Side-chain substitutions in a minibinder against the bacterial protein CheD

Target, the probable chemoreceptor glutamine deamidase CheD: MGATRTQGQELRTLALGSCVALIMMDPKARCIAMVHVVLPESSIDPARSQKKPGHFADTAVPALLGEMKKLGSDNVGKGMIIKLVGGANVMDPNNTFNIGKRNALAIKKALWKFGMGPRAEDIGGRISRSVSVDVDTGKVKITSPGRDGWEL

Starting binder, 89 residues: GKRLTTVYVNPKTGHKAEAIYIVVDDKERGSWVLTMKIYEDGNLVKTRRYRYRNIYLLIAKFMELMLRVAEYYDALGFLPPREVEEDVN

In silico complex, binder last:
């Protein structure tokens, strides 16, 4: 989980696979935050959720809002731009668990409790994505093996 | 089960790294087993094995390992990996 308002910085994560990058951007406060959501719900591992609330979709949303608030963002979320990246189907035994899709849906459900939803998303597929978010422009750049990068 | 093979190449040095992940269902023990092996230029340099009854915990560990390996080779100047996933018995 990372957050910044420092000019010239970016937030970056690699190898998303079935994980989802939850990205929050406040253009008024000029800050960004990102968390790498791994599992859809904290009940899977309650002890881990207390230590790493960003690990689970249901606890990650309020935790990331808290980080944005520390940087001066409005905690109501109406001026918040939200983007989701990742949620691929990777190493899914028997193709039955669909953890990437479940992560994305769980994040949206958690966002809805705060009256929020993603402005854009790049979810699904088979193989991992990497993402960067530039604090100055708010541009979300995605790369994946064998492809030129693109923006979300 | 599933196997994922990831191959990293450093374009300046020509060095190669290969990380192989295998997930199998150990039905006799009622658990899932994740094995990771890393080779550098054909030499085995790391082996890790994990066992979980809960598949979600295994997948979380797998994603943690993937991220750590990707970050390690990215920092050393390796290109993003080529990835091949396949079914295994």
């Amino acid at each position: 989980m990372g957050a910044t308002r420092t000019q010239g910085q970016e937030l970056r994560t690699l190898a998303l696979g079935s994980c989802v990058a939850l990205i929050m951007m406040d253009p008024k406060a000029r800050c960004i935050a990102m968390v790498h959501v791994v599992l859809p719900e904290s009940s899977i591992d309650p002890a881990r959720s207390q230590k790493k609330p960003g690990h689970f979709a249901d606890t990650a949303v309020p935790a990331l809002l808290g980080e944005m608030k520390k940087l001066g963002s409005d905690n109501v979320g109406k001026g918040m731009i939200i983007k989701l990246v990742g949620g691929a189907n990777v190493m899914d035994p028997n193709n039955t668990f669909n953890i990437g899709k479940r992560n994305a849906l769980a994040i949206k459900k958690a966002l809805w409790k705060f009256g929020m939803g993603p402005r854009a998303e790049d979810i699904g597929g088979r193989i991992s994505r990497s993402v960067s978010v530039d604090v100055d422009t708010g541009k979300v750049k995605i790369t994946s093996p064998g492809r030129d990068g693109w923006e979300l | 089960g599933k196997r994922l093979t990831t191959v990293y190449v450093n374009p300046k040095t020509g060095h190669k790294a290969e990380a192989i992940y295998i997930v199998v269902d150990d039905k006799e023990r009622g658990s899932w087993v994740l094995t990771m092996k890393i080779y550098e230029d054909g030499n085995l340099v790391k082996t890790r094995r994990y066992r979980y009854r809960n598949i979600y915990l295994l997948i979380a560990k797998f994603m943690e390992l993937m991220l750590r390996v990707a970050e390690y080779y990215d920092a050393l100047g390796f290109l993003p990996p080529r990835e091949v996933e396949e079914d295994v018995n």

The site consists largely of loops. The binder's helix runs past target Leu14 to Cys19 and reaches a nonpolar patch formed by Leu39, Ile44 and Ile99. The binder's strands meet the target's Met91 loop, Ser128 and Pro145. All structures and outcomes here come from computational prediction, and none is measured in a laboratory. Each variant alters the template, meaning the best binder so far, and is compared with it.

Met63→Glu + Met66→Lys gives a better predicted binder. Met63 lies against target Leu16, Gly17 and Cys19, whereas Glu63 hydrogen-bonds to the backbone of Gly17 and Ser18 and to the Ser18 side chain. Position 66 trades contact with target Ala15 for a hydrogen bond to Ser128. Satisfying these polar groups plausibly explains the gain, and both substitutions enter the template.

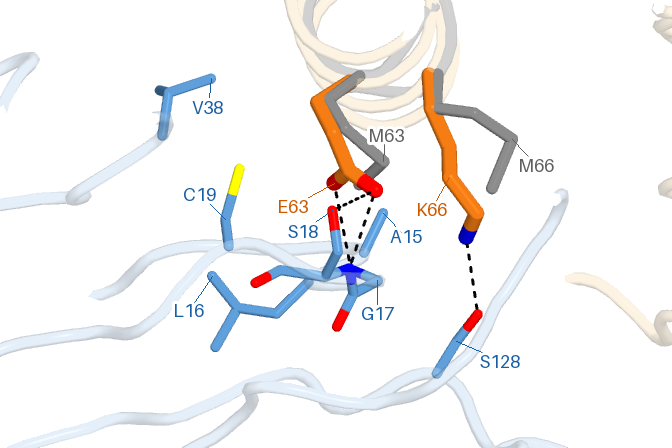
Met63→Glu + Met66→Lys near target Gly17, Ser18 and Ser128, with old side chains gray, new ones orange and target residues blue. These views use one predicted model apiece and draw its polar contacts as dashes; a bond that most other predictions lack is treated as absent in the text.

Glu63→Phe + Glu83→Lys underperforms severely in silico, and the binder cannot be placed reliably. Phenylalanine cannot reproduce the hydrogen bonds of Glu63, and lysine reverses a charge beside target Ser128. Either could contribute.

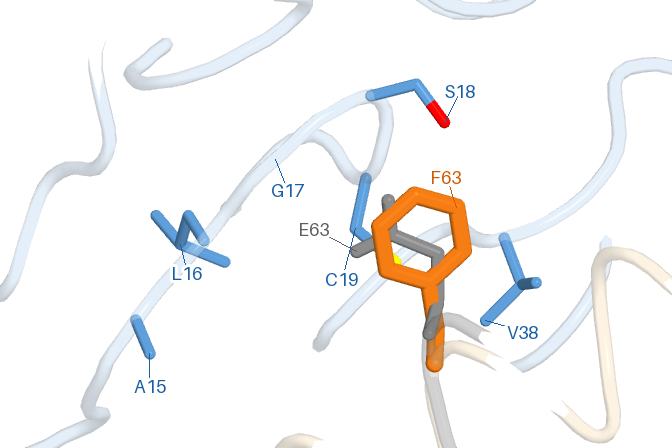
Glu63→Phe beside target Ala15 to Cys19 and Val38.

Tyr56→Leu leaves predicted binding about the same. Leucine still touches target Ile44 and Ile99 but gives up Leu39, Pro40 and the hydrogen bond to Arg102, suggesting that a smaller nonpolar group suffices. The template keeps tyrosine.

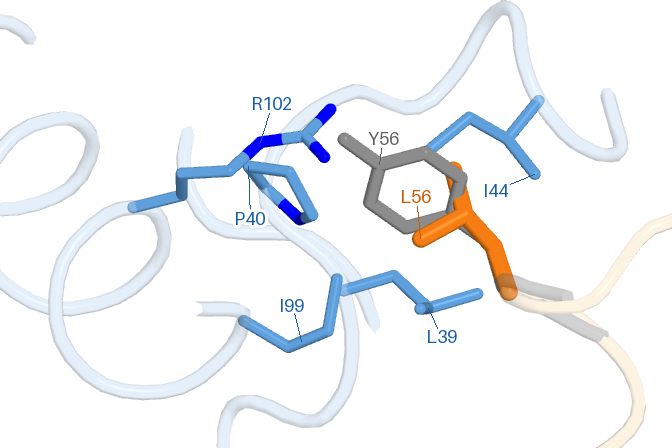
Tyr56→Leu among target Leu39, Ile44, Ile99 and Arg102.

Tyr56→Phe + Asp74→Glu performs on a par with the template in silico and is not adopted. The ring retains most of its packing without the hydroxyl that bonds to target Arg102, while the longer acid preserves the salt bridge to target Arg12.

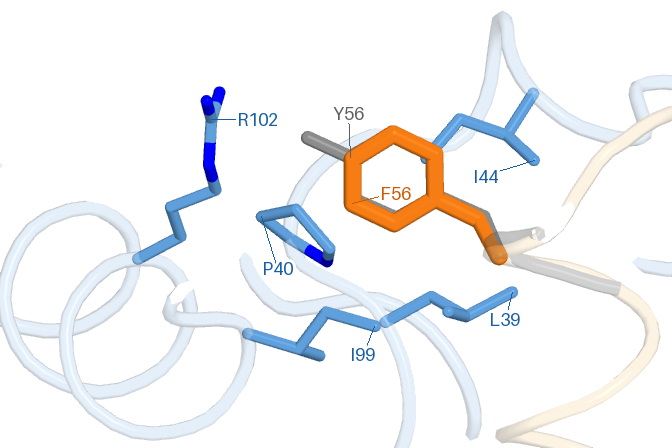
Tyr56→Phe with target Leu39, Ile44, Ile99 and Arg102.

Asp74→Phe + Glu85→Ala is predicted to destabilize the complex. Phe74 rests against target Arg12 and Leu14 but cannot form a salt bridge. Ala85 loses both a salt bridge to target Arg126 and a hydrogen bond to the Met91 backbone. Removing both charge pairs together may be the cost, although the separate effects are unresolved.

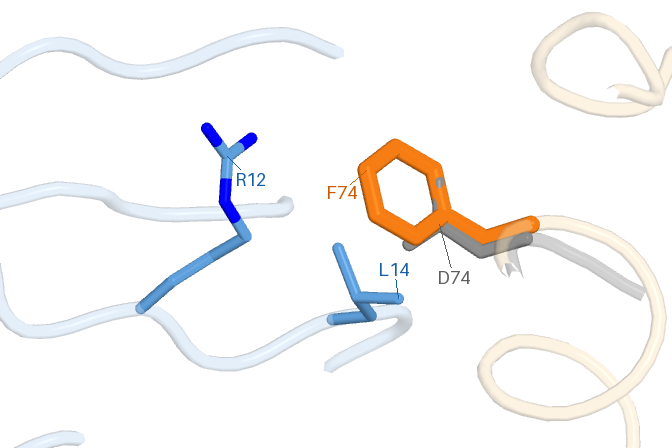
Asp74→Phe next to target Arg12 and Leu14.

With Leu67→Gln + Glu85→Phe, predicted stability is essentially unchanged, and the template stands. Gln67 leaves target Leu14 and hydrogen-bonds to His36. Phe85 replaces the glutamate's polar links with packing against target Val90, Arg126 and Ile127, so new contacts may offset lost ones.

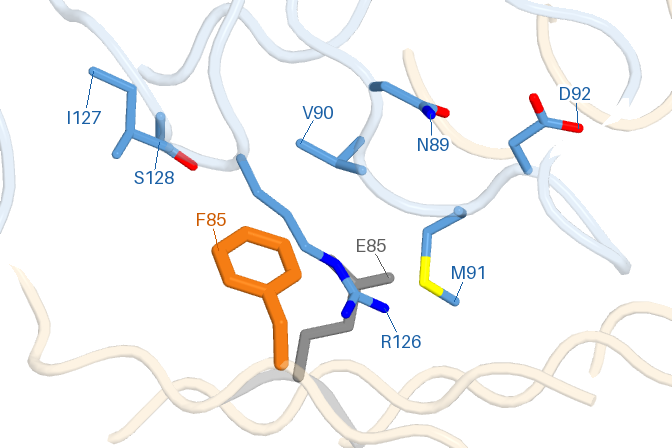
Glu85→Phe near target Val90, Met91, Arg126 and Ile127.

Arg3→Leu + Glu63→Lys makes a far poorer predicted binder, with no dependable bound arrangement. Arg3 only grazes target Met91, so suspicion falls on Lys63, whose positive charge should suit the backbone amides of target Gly17 and Ser18 poorly. The pair does not isolate that effect.

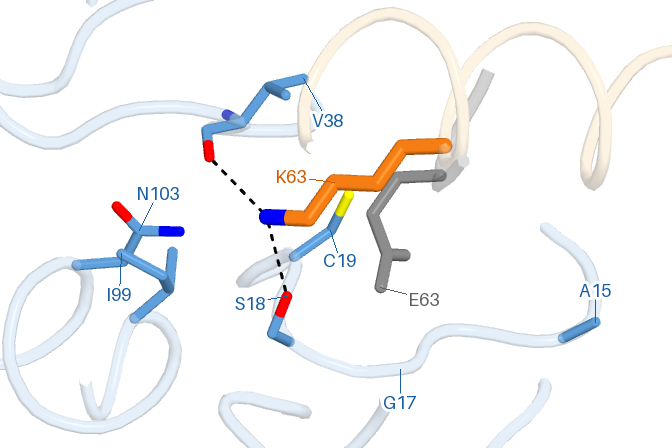
Glu63→Lys with target Gly17, Ser18, Cys19 and Val38.

Glu63→Ile is predicted to destabilize the complex greatly. Isoleucine contacts target Cys19 and Val38, but the hydrogen bonds to Gly17 and Ser18 vanish, as does that between binder Lys66 and target Ser128. This single substitution suggests that nonpolar packing cannot replace a carboxylate accepting hydrogen bonds from the loop.

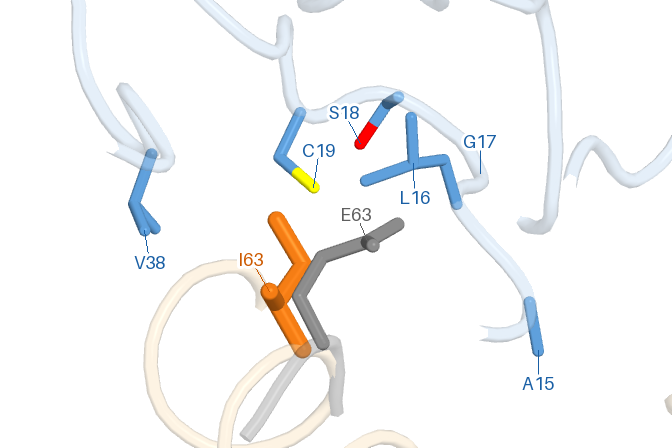
Glu63→Ile beside target Gly17, Ser18, Cys19 and Val38.

Trp32→Phe + Glu85→Lys roughly matches the template in silico and is set aside. The smaller ring still covers target Pro93 and Phe97. Lys85 loses the salt bridge to target Arg126 but lies along that residue and hydrogen-bonds to its backbone, so an acid appears optional here.

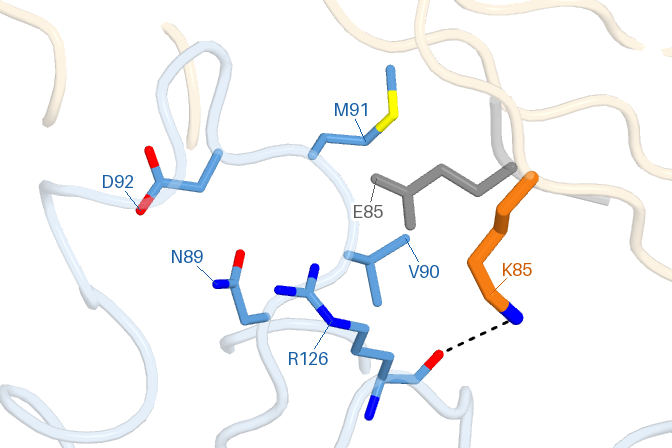
Glu85→Lys near target Val90, Met91 and Arg126.

Arg3→Met has no appreciable effect on predicted binding, and arginine stays. Both side chains merely brush target Met91, as expected at the edge of an interface.

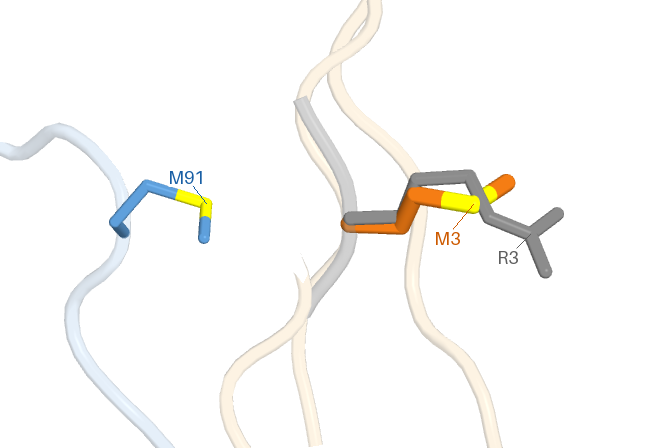
Arg3→Met and target Met91.

Pro81→Val outperforms the template in silico. Proline scarcely reaches target Pro145, whereas Val81 forms a main-chain hydrogen bond with the backbone of Gly146. Binder Pro80 also settles against target Pro145, and binder Leu4 against target Val90. Proline lacks an amide hydrogen and restricts the chain, so the benefit may come from freeing the backbone to pair, more than from valine's side chain. Val81 joins the template.

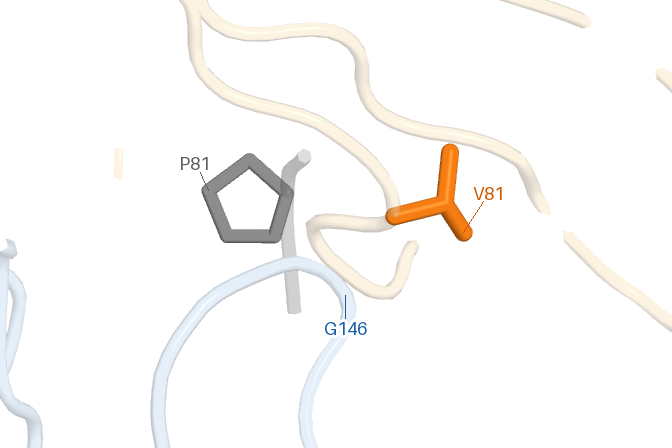
Pro81→Val beside target Gly146, with the old binder superimposed on the new pose.

Glu71→Lys is neither a better nor a poorer predicted binder and is not retained. Either residue makes only glancing contact with target Leu14, which probably explains why charge reversal is tolerated.

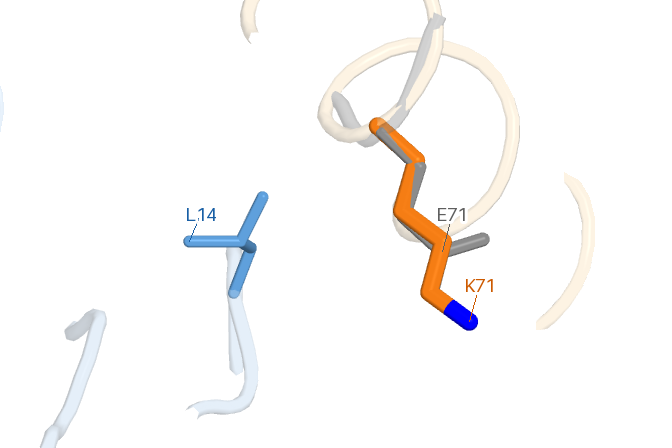
Glu71→Lys and target Leu14.

For Lys2→Thr, computed binding stays about level. Threonine removes a positive charge near target Arg126 but forfeits a hydrogen bond to Asn95. It also picks up target Pro93 as binder Trp32 and Ile55 lose it. These changes may cancel, and Lys2 remains.

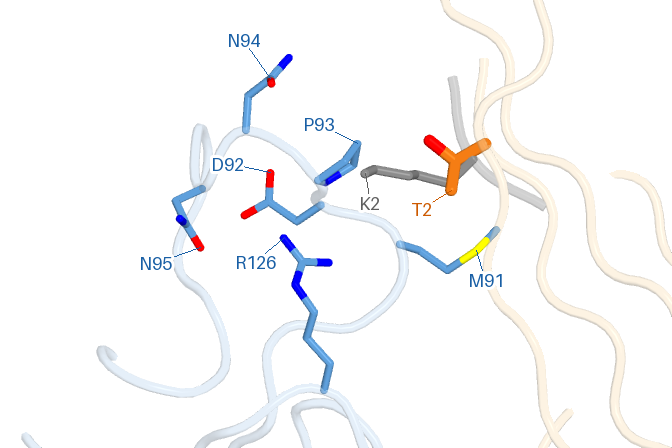
Lys2→Thr near target Met91 to Asn95 and Arg126.

Glu71→Ile + Pro80→Tyr underperforms by a wide margin in silico, yielding no trustworthy model of the complex. In the template, Glu71 is peripheral, while Pro80 sits against target Pro145. A bulky tyrosine might disturb the neighbouring backbone pairing, but the contacts cannot establish the cause.

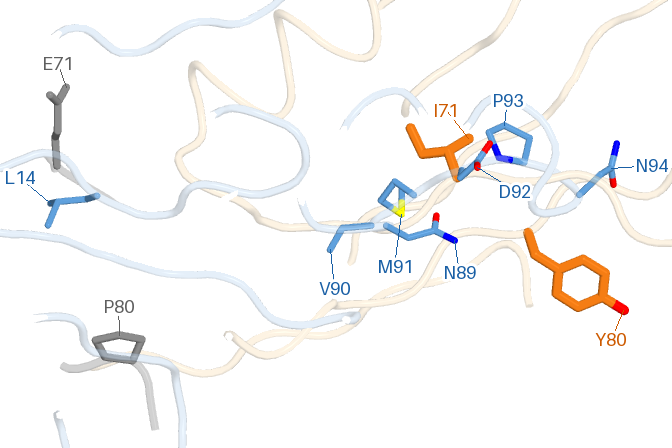
Glu71→Ile + Pro80→Tyr overlaid on the template's pose, with target Leu14 and Asn89 to Asn94.

Ile59→Met + Asp74→Thr is predicted to leave stability much as it is, so neither is kept. Met59 maintains contact with target Ile99 and adds Met91. Thr74 stays on target Leu14 without the Arg12 salt bridge, which is either dispensable or offset by the added packing.

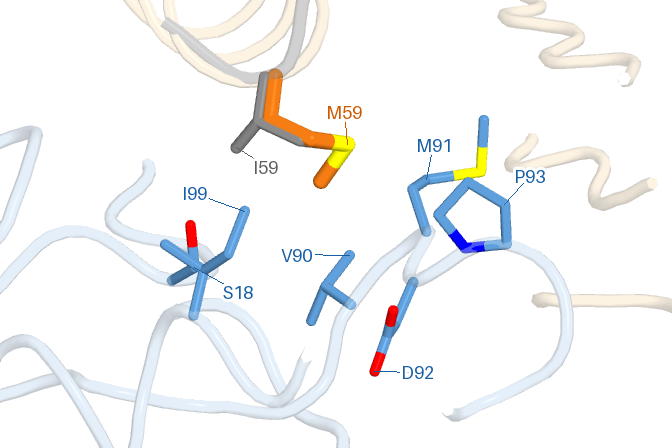
Ile59→Met among target Ser18, Met91 and Ile99.

Asp74→Glu alone is a comparable predicted binder. Both acids pair with target Arg12 and lean on Leu14, so the extra length seems immaterial. The template keeps aspartate.

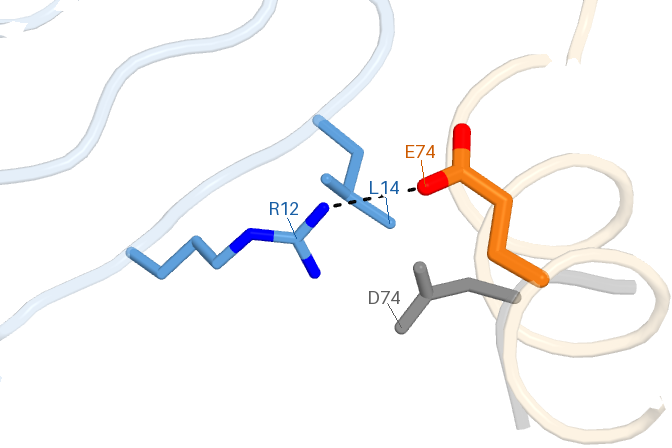
Asp74→Glu next to target Arg12 and Leu14.

Leu4→Phe + Glu83→Arg gives a poorer predicted binder. Phe4 touches target Val90 and Met91 as leucine does, but nearby binder Lys2 loses its hold on target Asp92 and Asn95. Arg83 exchanges the hydrogen bond to target Ser128 for one to the Arg126 backbone. Crowding at the Met91 loop or the lost serine bond could be responsible.

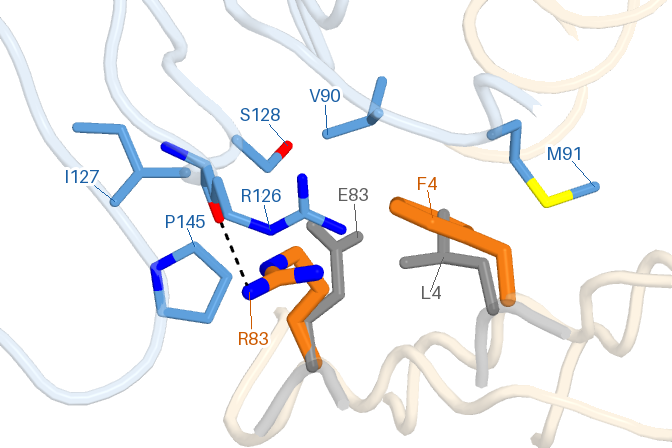
Leu4→Phe + Glu83→Arg with target Val90, Met91, Arg126, Ser128 and Pro145.

The best design overall carries Met63→Glu + Met66→Lys + Pro81→Val. It is a far better predicted binder than the starting design, and its interface is modelled with confidence.

Final binder: GKRLTTVYVNPKTGHKAEAIYIVVDDKERGSWVLTMKIYEDGNLVKTRRYRYRNIYLLIAKFEELKLRVAEYYDALGFLPVREVEEDVN

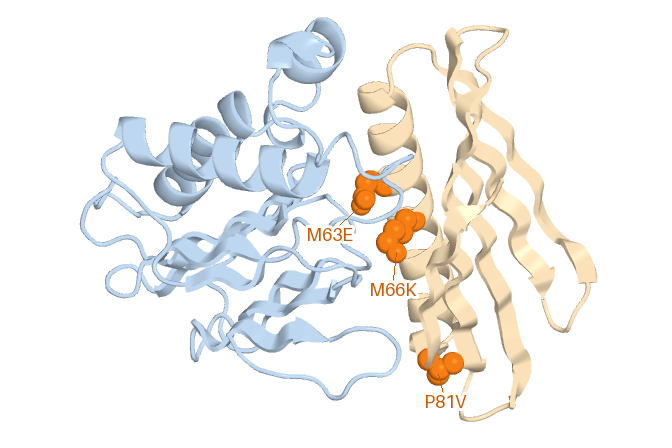
The final complex, with the target pale blue, the binder pale orange and side chains that differ from the start as orange spheres.

Against CheD, the predictions most clearly favor glutamate at binder position 63, hydrogen-bonded to target Gly17 and Ser18. They also favor a residue at 81, such as valine, whose backbone can pair with target Gly146. Binder Lys66 and Glu83 supply polar partners for target Ser128, although neither is tested alone. Nonpolar packing surrounds these bonds: binder Leu4, Val23 and Phe62 meet target Met91, binder Trp32 and Ile55 meet target Pro93 and Phe97, and binder Leu67 and Ala70 meet target Leu14. Binder position 56 accepts an aromatic ring or leucine, and 74 accepts either acid opposite target Arg12.

The predictions disfavor a nonpolar or positive side chain at binder position 63 and proline at 81. On the weaker evidence of paired substitutions, they also argue against tyrosine at 80, a positive charge at 83, and removing the acids at 74 and 85 together.